A nanobody against a Streptomyces class I SAM-dependent methyltransferase

The starting design is a 122-residue nanobody (VHH) that lies across a helix and a neighbouring strand of its target, a class I SAM-dependent methyltransferase from Streptomyces. All structures and binding outcomes here are computed rather than measured.

Target: MNVTETIEFLRSNALTFSARPGKLEVVHTMASRVEAAGVPGIFLEAGVAMGGSAIVIARTKARDRPLRLYDVFAMMPPPGDRDDEKSHADHTALLEGVVGREADRIYLEHSGDLLAFTRENMRRVGIDPDEAGIGFVKGLYEDTLRVDEPVAFAHIDCDWYDSVRLCVERIADRISPGGIVLFDDYVVYDGCRRAVHEWLGRDDRFRVIHADRTLAVQRTAG

Starting design: QVQLQESGGGLVQAGGSLRLSCAASGNLSGVLFYGWYRQAPGKEREFVAGIEGERDTYYADSVKGRFTISRDNAKNTVYLQMNSLKPEDTAVYYCAVLRLGLEASPGSSFYWGQGTQVTVSS

Co-folded model of the target and the binder:
Amino acid sequence: MNVTETIEFLRSNALTFSARPGKLEVVHTMASRVEAAGVPGIFLEAGVAMGGSAIVIARTKARDRPLRLYDVFAMMPPPGDRDDEKSHADHTALLEGVVGREADRIYLEHSGDLLAFTRENMRRVGIDPDEAGIGFVKGLYEDTLRVDEPVAFAHIDCDWYDSVRLCVERIADRISPGGIVLFDDYVVYDGCRRAVHEWLGRDDRFRVIHADRTLAVQRTAG
Amino acid sequence: QVQLQESGGGLVQAGGSLRLSCAASGNLSGVLFYGWYRQAPGKEREFVAGIEGERDTYYADSVKGRFTISRDNAKNTVYLQMNSLKPEDTAVYYCAVLRLGLEASPGSSFYWGQGTQVTVSS
Repeated sequence: MNVTETIEFLRSNALTFSARPGKLEVVHTMASRVEAAGVPGIFLEAGVAMGGSAIVIARTKARDRPLRLYDVFAMMPPPGDRDDEKSHADHTALLEGVVGREADRIYLEHSGDLLAFTRENMRRVGIDPDEAGIGFVKGLYEDTLRVDEPVAFAHIDCDWYDSVRLCVERIADRISPGGIVLFDDYVVYDGCRRAVHEWLGRDDRFRVIHADRTLAVQRTAG
Repeated sequence: QVQLQESGGGLVQAGGSLRLSCAASGNLSGVLFYGWYRQAPGKEREFVAGIEGERDTYYADSVKGRFTISRDNAKNTVYLQMNSLKPEDTAVYYCAVLRLGLEASPGSSFYWGQGTQVTVSS
């Protein structure tokens, strides 16, 4: 199954919140650029849910490239005080089951064991989660996200201000020159955007390379 | 590249108002964000207010309800209206622009002005 067929499978089975064309294709494009440039380090994703974007990353990466997947693998934590009213409303609607999308319904159905569900979804597309260099790291980011090796590609899809800020604090110094950080929620959630702007305002090692519904930055050589 | 010039700083009594201006010039294609930051003596630079597009504004909690960011596209100018000023607002205020990076340009896509001093006396 190639990447195009993989994305079609994910969308047809509502295994991704990214039903509109664009977001998953950008994940593939950015991971591909990192592979083509031979950037050293691991791939990682913060915010995995049902495995949609993680599966695209796994399909795109070189076979021996380590991929680490960070999530609570359960119902997502609530937004914090620095997140806007939309963020809180979206989270409340999800908790109360007042949602209209098939992907939300499937997420809620499996929220008691998203780790098992994500691993099964990988198998459905012919990815062995045990043999593809894929590691699952279950828990809160403050407890689990400690990276002591180079990072070539990071997909930050954890929605809320505090989560995005923490992810950046933990990984920014580890991003190899030429490495890419992709922020899924840049447009949709003010908390994500605020955290990103605060970081980029004080860290001059990164250049914006993509800004259309999501934001990608690349570590410069200097 | 992008050049930024702040103006409008000065000395004001607590409870007073000031309006800062930031004139932007150079290559402004692909601008994603205009912002104001500030740095008080002995402290790190902190975010104050930002604007994306014409009306997508957001603010630090410490200034929300007192400060208003706006822009004039025809003049490539961003403003910060500061009302109900407090002594703790005393800082050097910096204009910033985030733009899509040029492939030939090393370093950050964030551009900074030289700053304008705001002093709020009690």

Numbering runs sequentially along each chain, not by an antibody scheme. Arg82 and all residues numbered above 122 belong to the target.

On the target helix, His197 is surrounded by the binder's Phe33, Tyr37, Glu52 and Tyr58, while binder Glu52 and Asp61 form salt bridges with Arg193 and Arg194, respectively. Binder Leu98, Phe110 and Trp112 cover the end of the helix at Leu200 and Gly201. On the target strand, Val208 lies against Leu32 of CDR1 and Leu98 and Leu100 of CDR3, and its backbone hydrogen-bonds to binder Gly101 and Ser109. Each step alters the parent, meaning the best design so far, and its substitutions carry forward only if the variant becomes the new parent.

Step 1. Due to L100P and S109P, the predicted interaction is undermined. In the parent, Leu100 rests on target Val208 and Ile209, and Ser109 bonds to the Val208 backbone. The variant cannot be placed reliably. Proline restricts the backbone and lacks an amide hydrogen, so either substitution could distort CDR3 where it meets the strand.

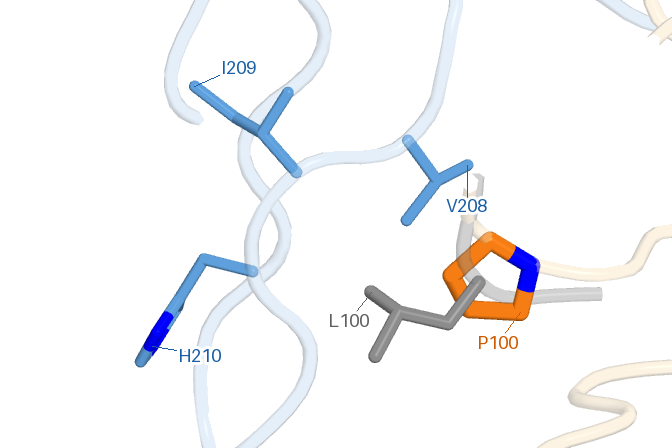
L100P laid onto the parent's pose near target Val208, Ile209 and His210, with the old side chain gray, the new one orange and target residues blue. Throughout, dashed lines are the polar contacts of just the one model drawn; the text follows the consensus of the predictions, so the two can differ.

Step 2. Carrying L32Y, L102G, S105N and F110Y, the binder is greatly impaired in predicted binding relative to the parent. No dependable pose emerges. Leu102 and Ser105 only graze target Arg207 in the parent, whereas Leu32 sits on Val208 and Ala211, and Phe110 on Leu200 and Gly201. Tyrosines may bring unwelcome bulk and polarity to these nonpolar patches.

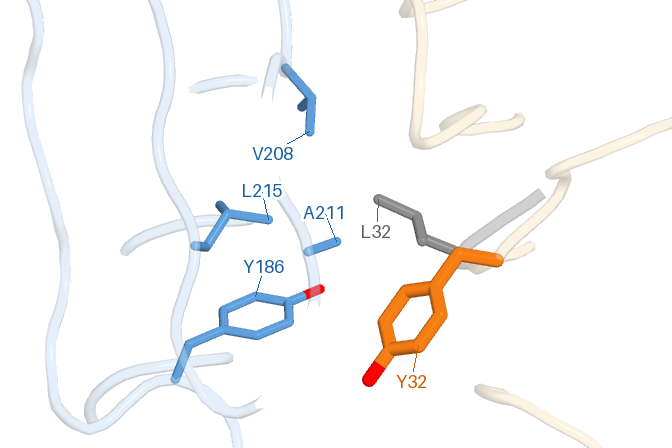
L32Y laid onto the parent's pose near target Tyr186, Val208, Ala211 and Leu215.

Step 3. Y58D with F110M, compared with the parent, is predicted to enhance affinity greatly. In CDR2, position 58 trades a hydrogen bond to target His197 for packing and a salt bridge with Arg194. Met110 keeps the Leu200 contact but leaves Gly201, and binder Glu44 and Ser109 gain contacts with Arg202 and Arg207, respectively. An acid plausibly suits this arginine-rich helix, and flexible methionine may fit its end better than a ring. Both substitutions enter the new parent.

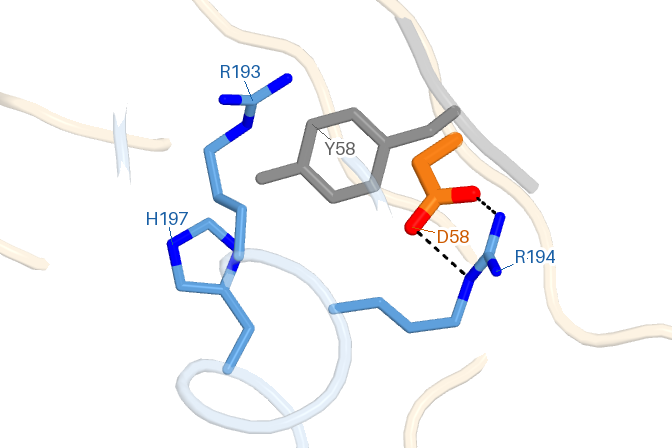
Y58D with target Arg193, Arg194 and His197.

Step 4. L98I, L100M, S108Y and S109D seem to diminish predicted affinity sharply. The parent's residues line the target from Leu200 and Asp204 to His210, but the variant's placement is uncertain. Changing so much of CDR3 may spoil its fit, though no single substitution can be blamed.

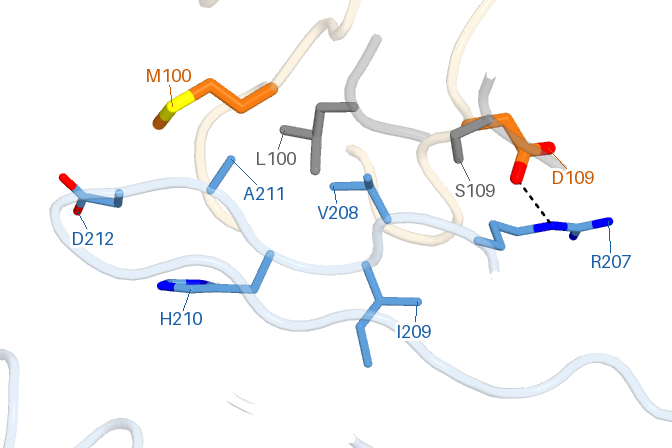
S109D and L100M with target residues Arg207 through Asp212.

Step 5. With E52D and L100I, the modelled interaction is essentially undisturbed. Asp52 retains the salt bridge to target Arg193 but loses the longer glutamate's packing on Arg193 and His197. Ile100 covers Val208, Ile209 and His210 just as leucine does. Conserving charge at one site and hydrophobicity at the other appears sufficient, and the parent stays.

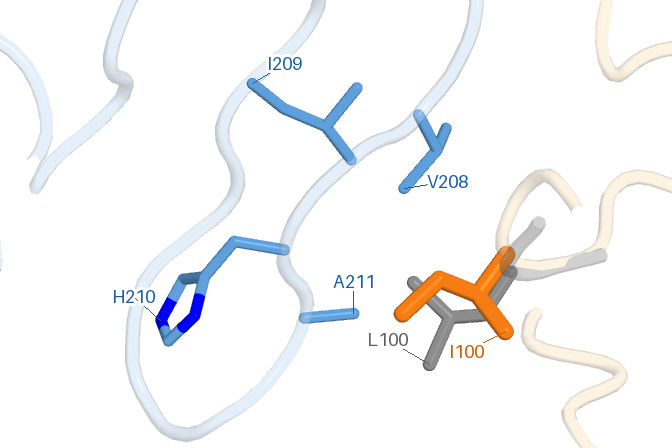
L100I with target Val208, Ile209, His210 and Ala211.

Step 6. Carrying F33Y and L100Q, the binder is expected to bind far less well than the parent. Tyr33 still lies against target His197, but Gln100 holds only Val208, giving up Ile209 and His210. Binder Glu44 also loses its packing and salt bridge with Arg202. A polar amide may cover the strand poorly, although the new hydroxyl at 33 could contribute.

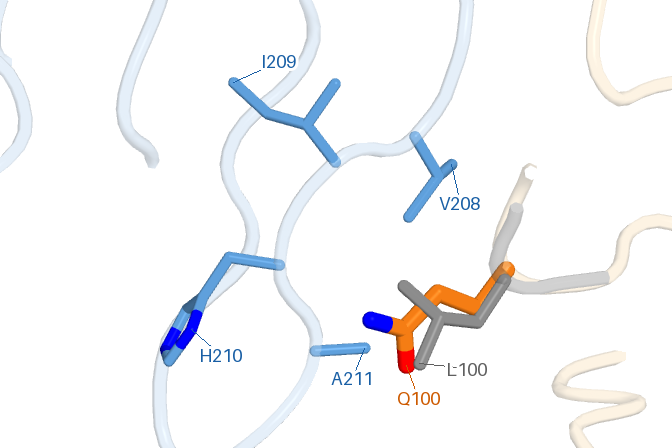
L100Q with target Val208, Ile209, His210 and Ala211.

Step 7. L32F with G107L is predicted to reduce affinity compared with the parent. Phe32 adds target Tyr186 and Leu215 to leucine's contacts, while position 107 stays peripheral. However, the salt bridges from binder Glu44 to Arg202 and Glu52 to Arg193 disappear, and binder Asp58 approaches the like-charged Asp190. The larger ring may gain its contacts at the expense of the fit along the helix.

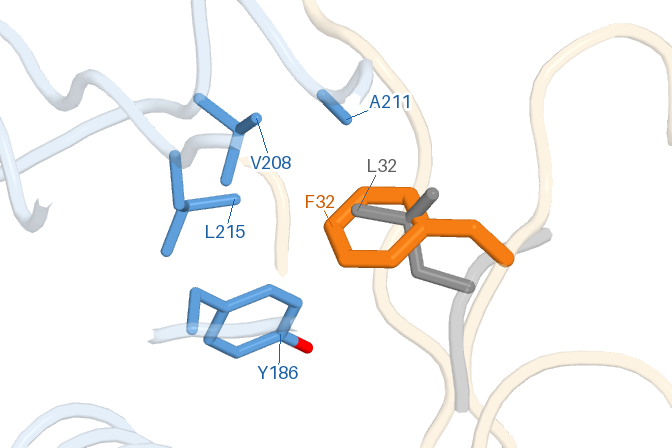
L32F with target Tyr186, Val208, Ala211 and Leu215.

Step 8. F33A, E52F, S108R and S109A seem to leave computed affinity about intact. Ala33 largely withdraws from target His197, and Arg108 leaves Asp204. Phe52 gives up the salt bridge and lies against Tyr186, Val187 and Arg193. Ala109 exchanges serine's hold on Arg207 and Val208 for Leu200 packing and a backbone bond to Phe206. Gains may offset losses, suggesting that position 52 need not be acidic. The parent is retained.

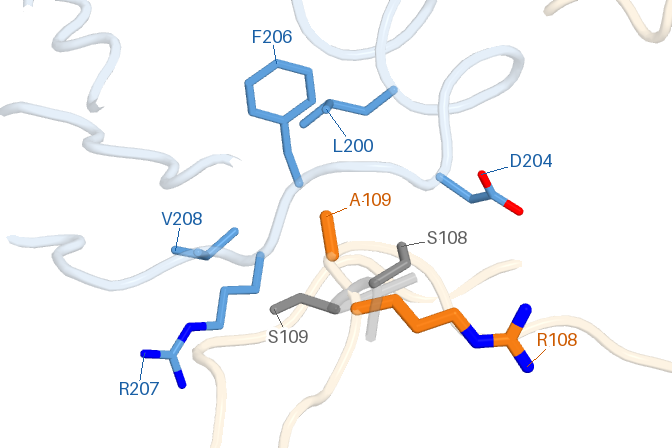
S109A and S108R with target Leu200, Asp204, Phe206, Arg207 and Val208.

Step 9. Due to F33Q, D56Q, D58W and S105Y, the predicted interaction is weakened. Gln33, Gln56 and Trp58 make new hydrogen bonds to target His197, Arg193 and Glu198, respectively. Against that, the salt bridges from binder Asp58 to Arg194 and Glu44 to Arg202 are lost, as is the backbone bond from position 105 to Arg207. The new neutral bonds apparently fail to compensate.

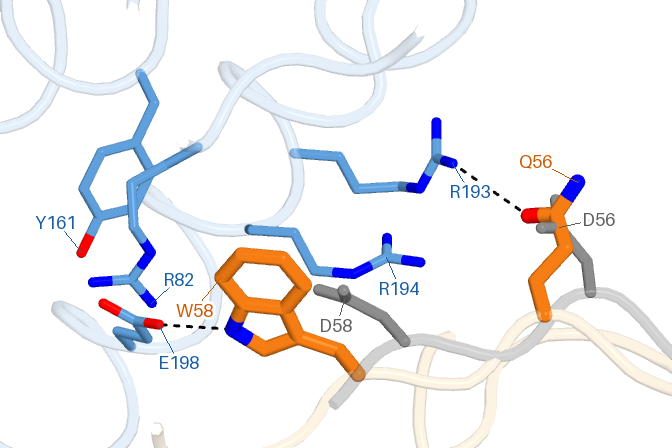
D58W and D56Q with target Arg82, Tyr161, Arg193, Arg194 and Glu198.

Step 10. Carrying E52Y and D58W, the binder is impaired in modelled binding relative to the parent. Tyr52 rests on target Tyr186 and Arg193, and Trp58 on Arg82 and Arg194, but both acids' salt bridges go, along with that of binder Glu44. Removing two negative charges beside this basic helix may be costly, as may tryptophan's bulk.

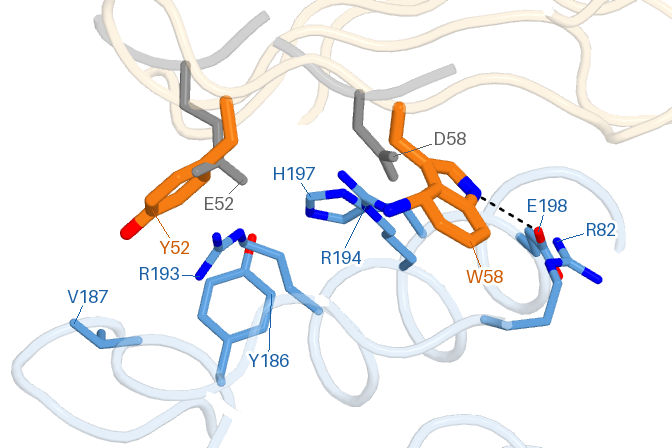
E52Y and D58W with target Arg82, Tyr186, Arg193, Arg194 and Glu198.

Step 11. L32A with R99S, compared with the parent, is predicted to reduce affinity severely. The variant has no trustworthy pose. Alanine is probably too short to replace Leu32 against target Val208 and Ala211. Arg99 hardly meets the target in the parent, but it might support the shape of CDR3.

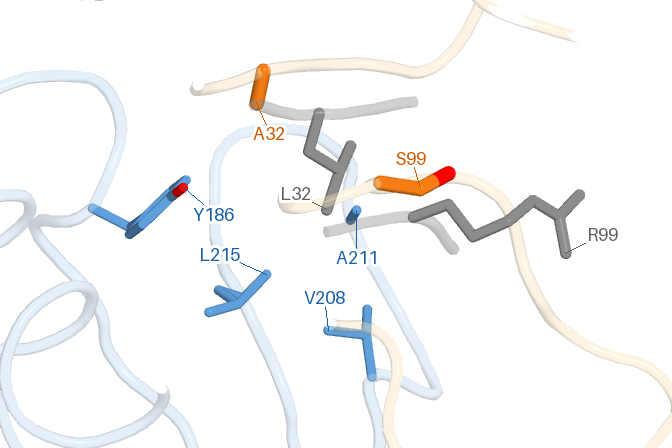
L32A and R99S with target Tyr186, Val208, Ala211 and Leu215.

Step 12. L100R and S109N seem to diminish predicted affinity greatly. Arg100 abandons target Val208, Ile209 and His210 for a salt bridge with Asp212. Asn109 stays on Val208 and bonds to the His210 backbone, but leaves Arg207. The binder shifts, separating its Leu32 from Val208 and breaking framework salt bridges to Arg82 and Arg202. A new charge pair looks like a poor exchange for hydrophobic cover of the strand.

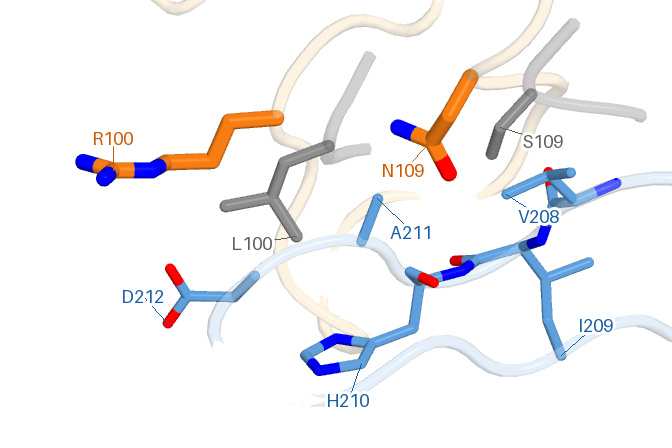
S109N and L100R with target Val208 through Asp212, the parent laid onto the new pose.

Step 13. Due to F33M and P106G, the predicted interaction is reinforced. Met33 preserves the contact with target His197, and Gly106 makes a backbone hydrogen bond to Arg207 that proline does not. Binder Phe47 gains Arg194 and His197, although Asp58 loses its Arg194 salt bridge and nears Asp190. A freer loop, a more adaptable side chain at 33, or both may be responsible. This variant becomes the parent.

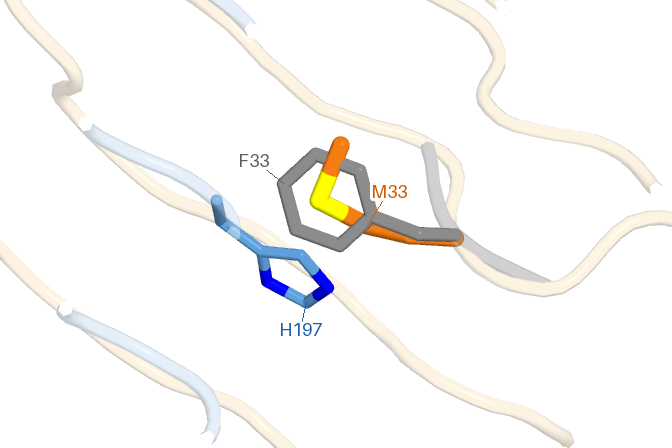
F33M with target His197.

Step 14. Carrying G107R and M110F, the binder falls far below the parent in predicted binding. Arg107, like glycine, only brushes target Arg207, but it brings a like charge. Phe110 regains Gly201, while binder Leu98 loses Leu200. The ring may crowd its neighbour, which would agree with step 3, though neither step isolates position 110.

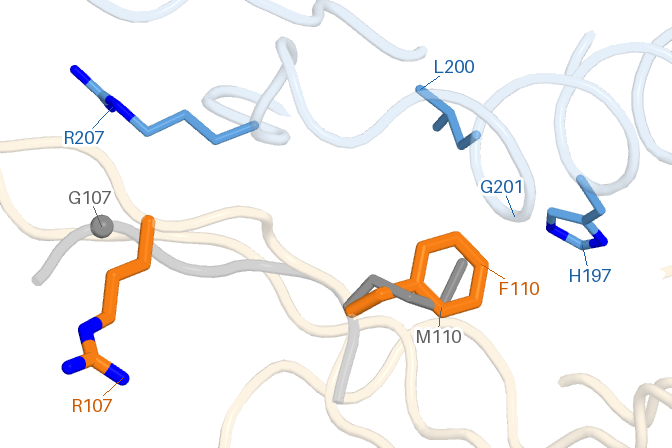
M110F and G107R with target His197, Leu200, Gly201 and Arg207.

Step 15. G101D with G107R is predicted to reduce affinity relative to the parent. Asp101 keeps the backbone bond to target Val208 and adds a salt bridge to Arg207, while Arg107 remains marginal. Binder Asp58 switches its salt bridge from Arg193 to Arg194. These contacts do not readily explain the decline, but G107R, shared with step 14, is a suspect.

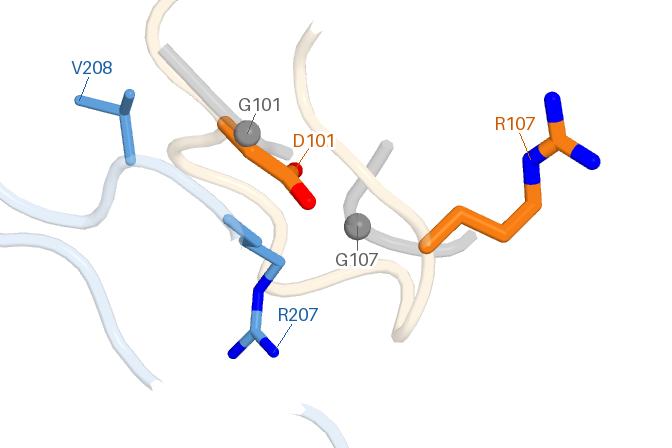
G101D and G107R with target Arg207 and Val208.

Step 16. L32I, E52L, G101D and S108R seem to enhance computed affinity. Ile32 retains target Val208 and Ala211 and adds Tyr186. Leu52 gives up glutamate's polar bonds to Arg193 and His197 but still lies against both, and it too reaches Tyr186. Asp101 adds a salt bridge and a backbone hydrogen bond to Arg207, while position 108 has no lasting contact before or after. Nonpolar packing around Tyr186 and charge pairing at Arg207 are both plausible contributors. All four substitutions pass into the new parent.

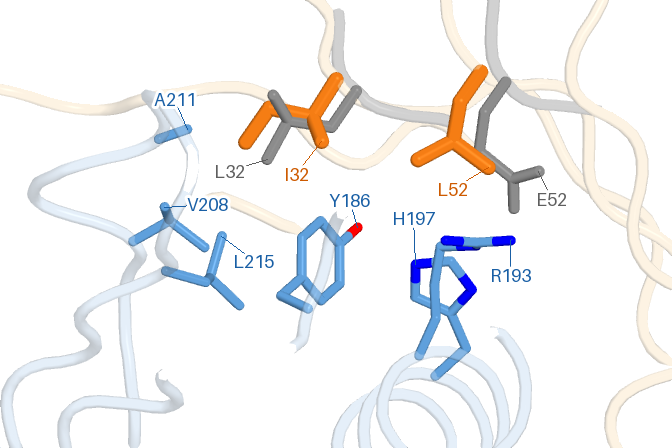
L32I and E52L with target Tyr186, Arg193, His197, Val208 and Ala211.

Step 17. With E103D and S109A, the predicted interaction is about unchanged. Asp103 loses the backbone bond that Glu103 makes to target Arg207. Ala109 again swaps serine's contacts with Arg207 and Val208 for a backbone bond to Phe206, which may partly compensate. Neither substitution is kept.

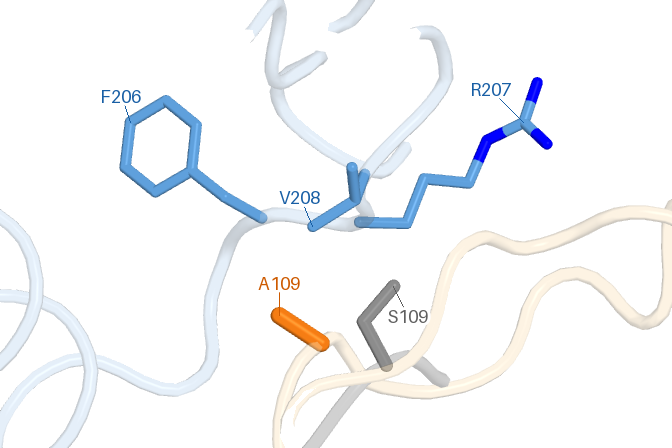
S109A with target Phe206, Arg207 and Val208.

The best design overall comes from step 16 and carries L32I, F33M, E52L, Y58D, G101D, P106G, S108R and F110M. Its interface is modelled with confidence, and it is predicted to bind far better than the starting design.

Final design: QVQLQESGGGLVQAGGSLRLSCAASGNLSGVIMYGWYRQAPGKEREFVAGILGERDTDYADSVKGRFTISRDNAKNTVYLQMNSLKPEDTAVYYCAVLRLDLEASGGRSMYWGQGTQVTVSS

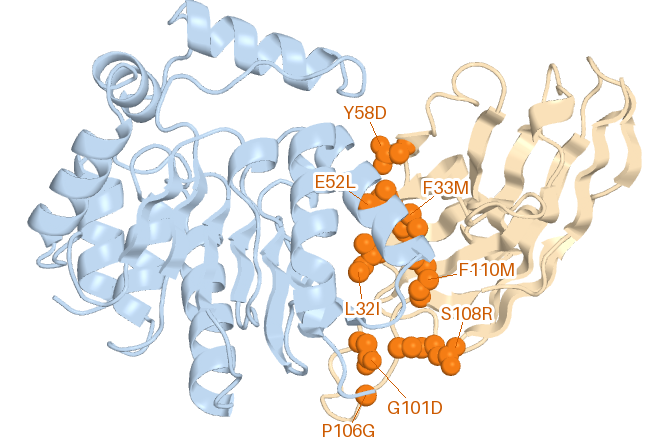
The whole final complex, with the target pale blue, the binder pale orange and side chains that differ from the start as orange spheres.

The predictions favor a binder with aliphatic side chains at the centre of the interface and acids facing the surrounding arginines, although every step combines substitutions, so preferences at single positions are inferences. Over target Val208 and its neighbours, they favor leucine or isoleucine at binder positions 32 and 100, with Leu98 reaching across to Leu200. Serine or alanine at binder position 109 maintains a hydrogen bond to the target backbone. Along the helix, the favored binder places Met33 on His197, Met110 on Leu200 and Leu52 by Tyr186, supported by framework Tyr37, Phe47 and Trp112.

Around this core, binder Glu44 pairs with target Arg202, Asp58 with Arg193 or Arg194, Asp61 with Arg82 and Asp101 with Arg207, and the favored CDR3 has glycines at 106 and 107. The predictions disfavor variants with proline at 100 and 109, glutamine or arginine at 100, alanine or an aromatic ring at 32, tryptophan at 58, a large residue at 107, or a ring at 110. Extra contacts do not appear to help when they come with a loss of strand packing or of several salt bridges.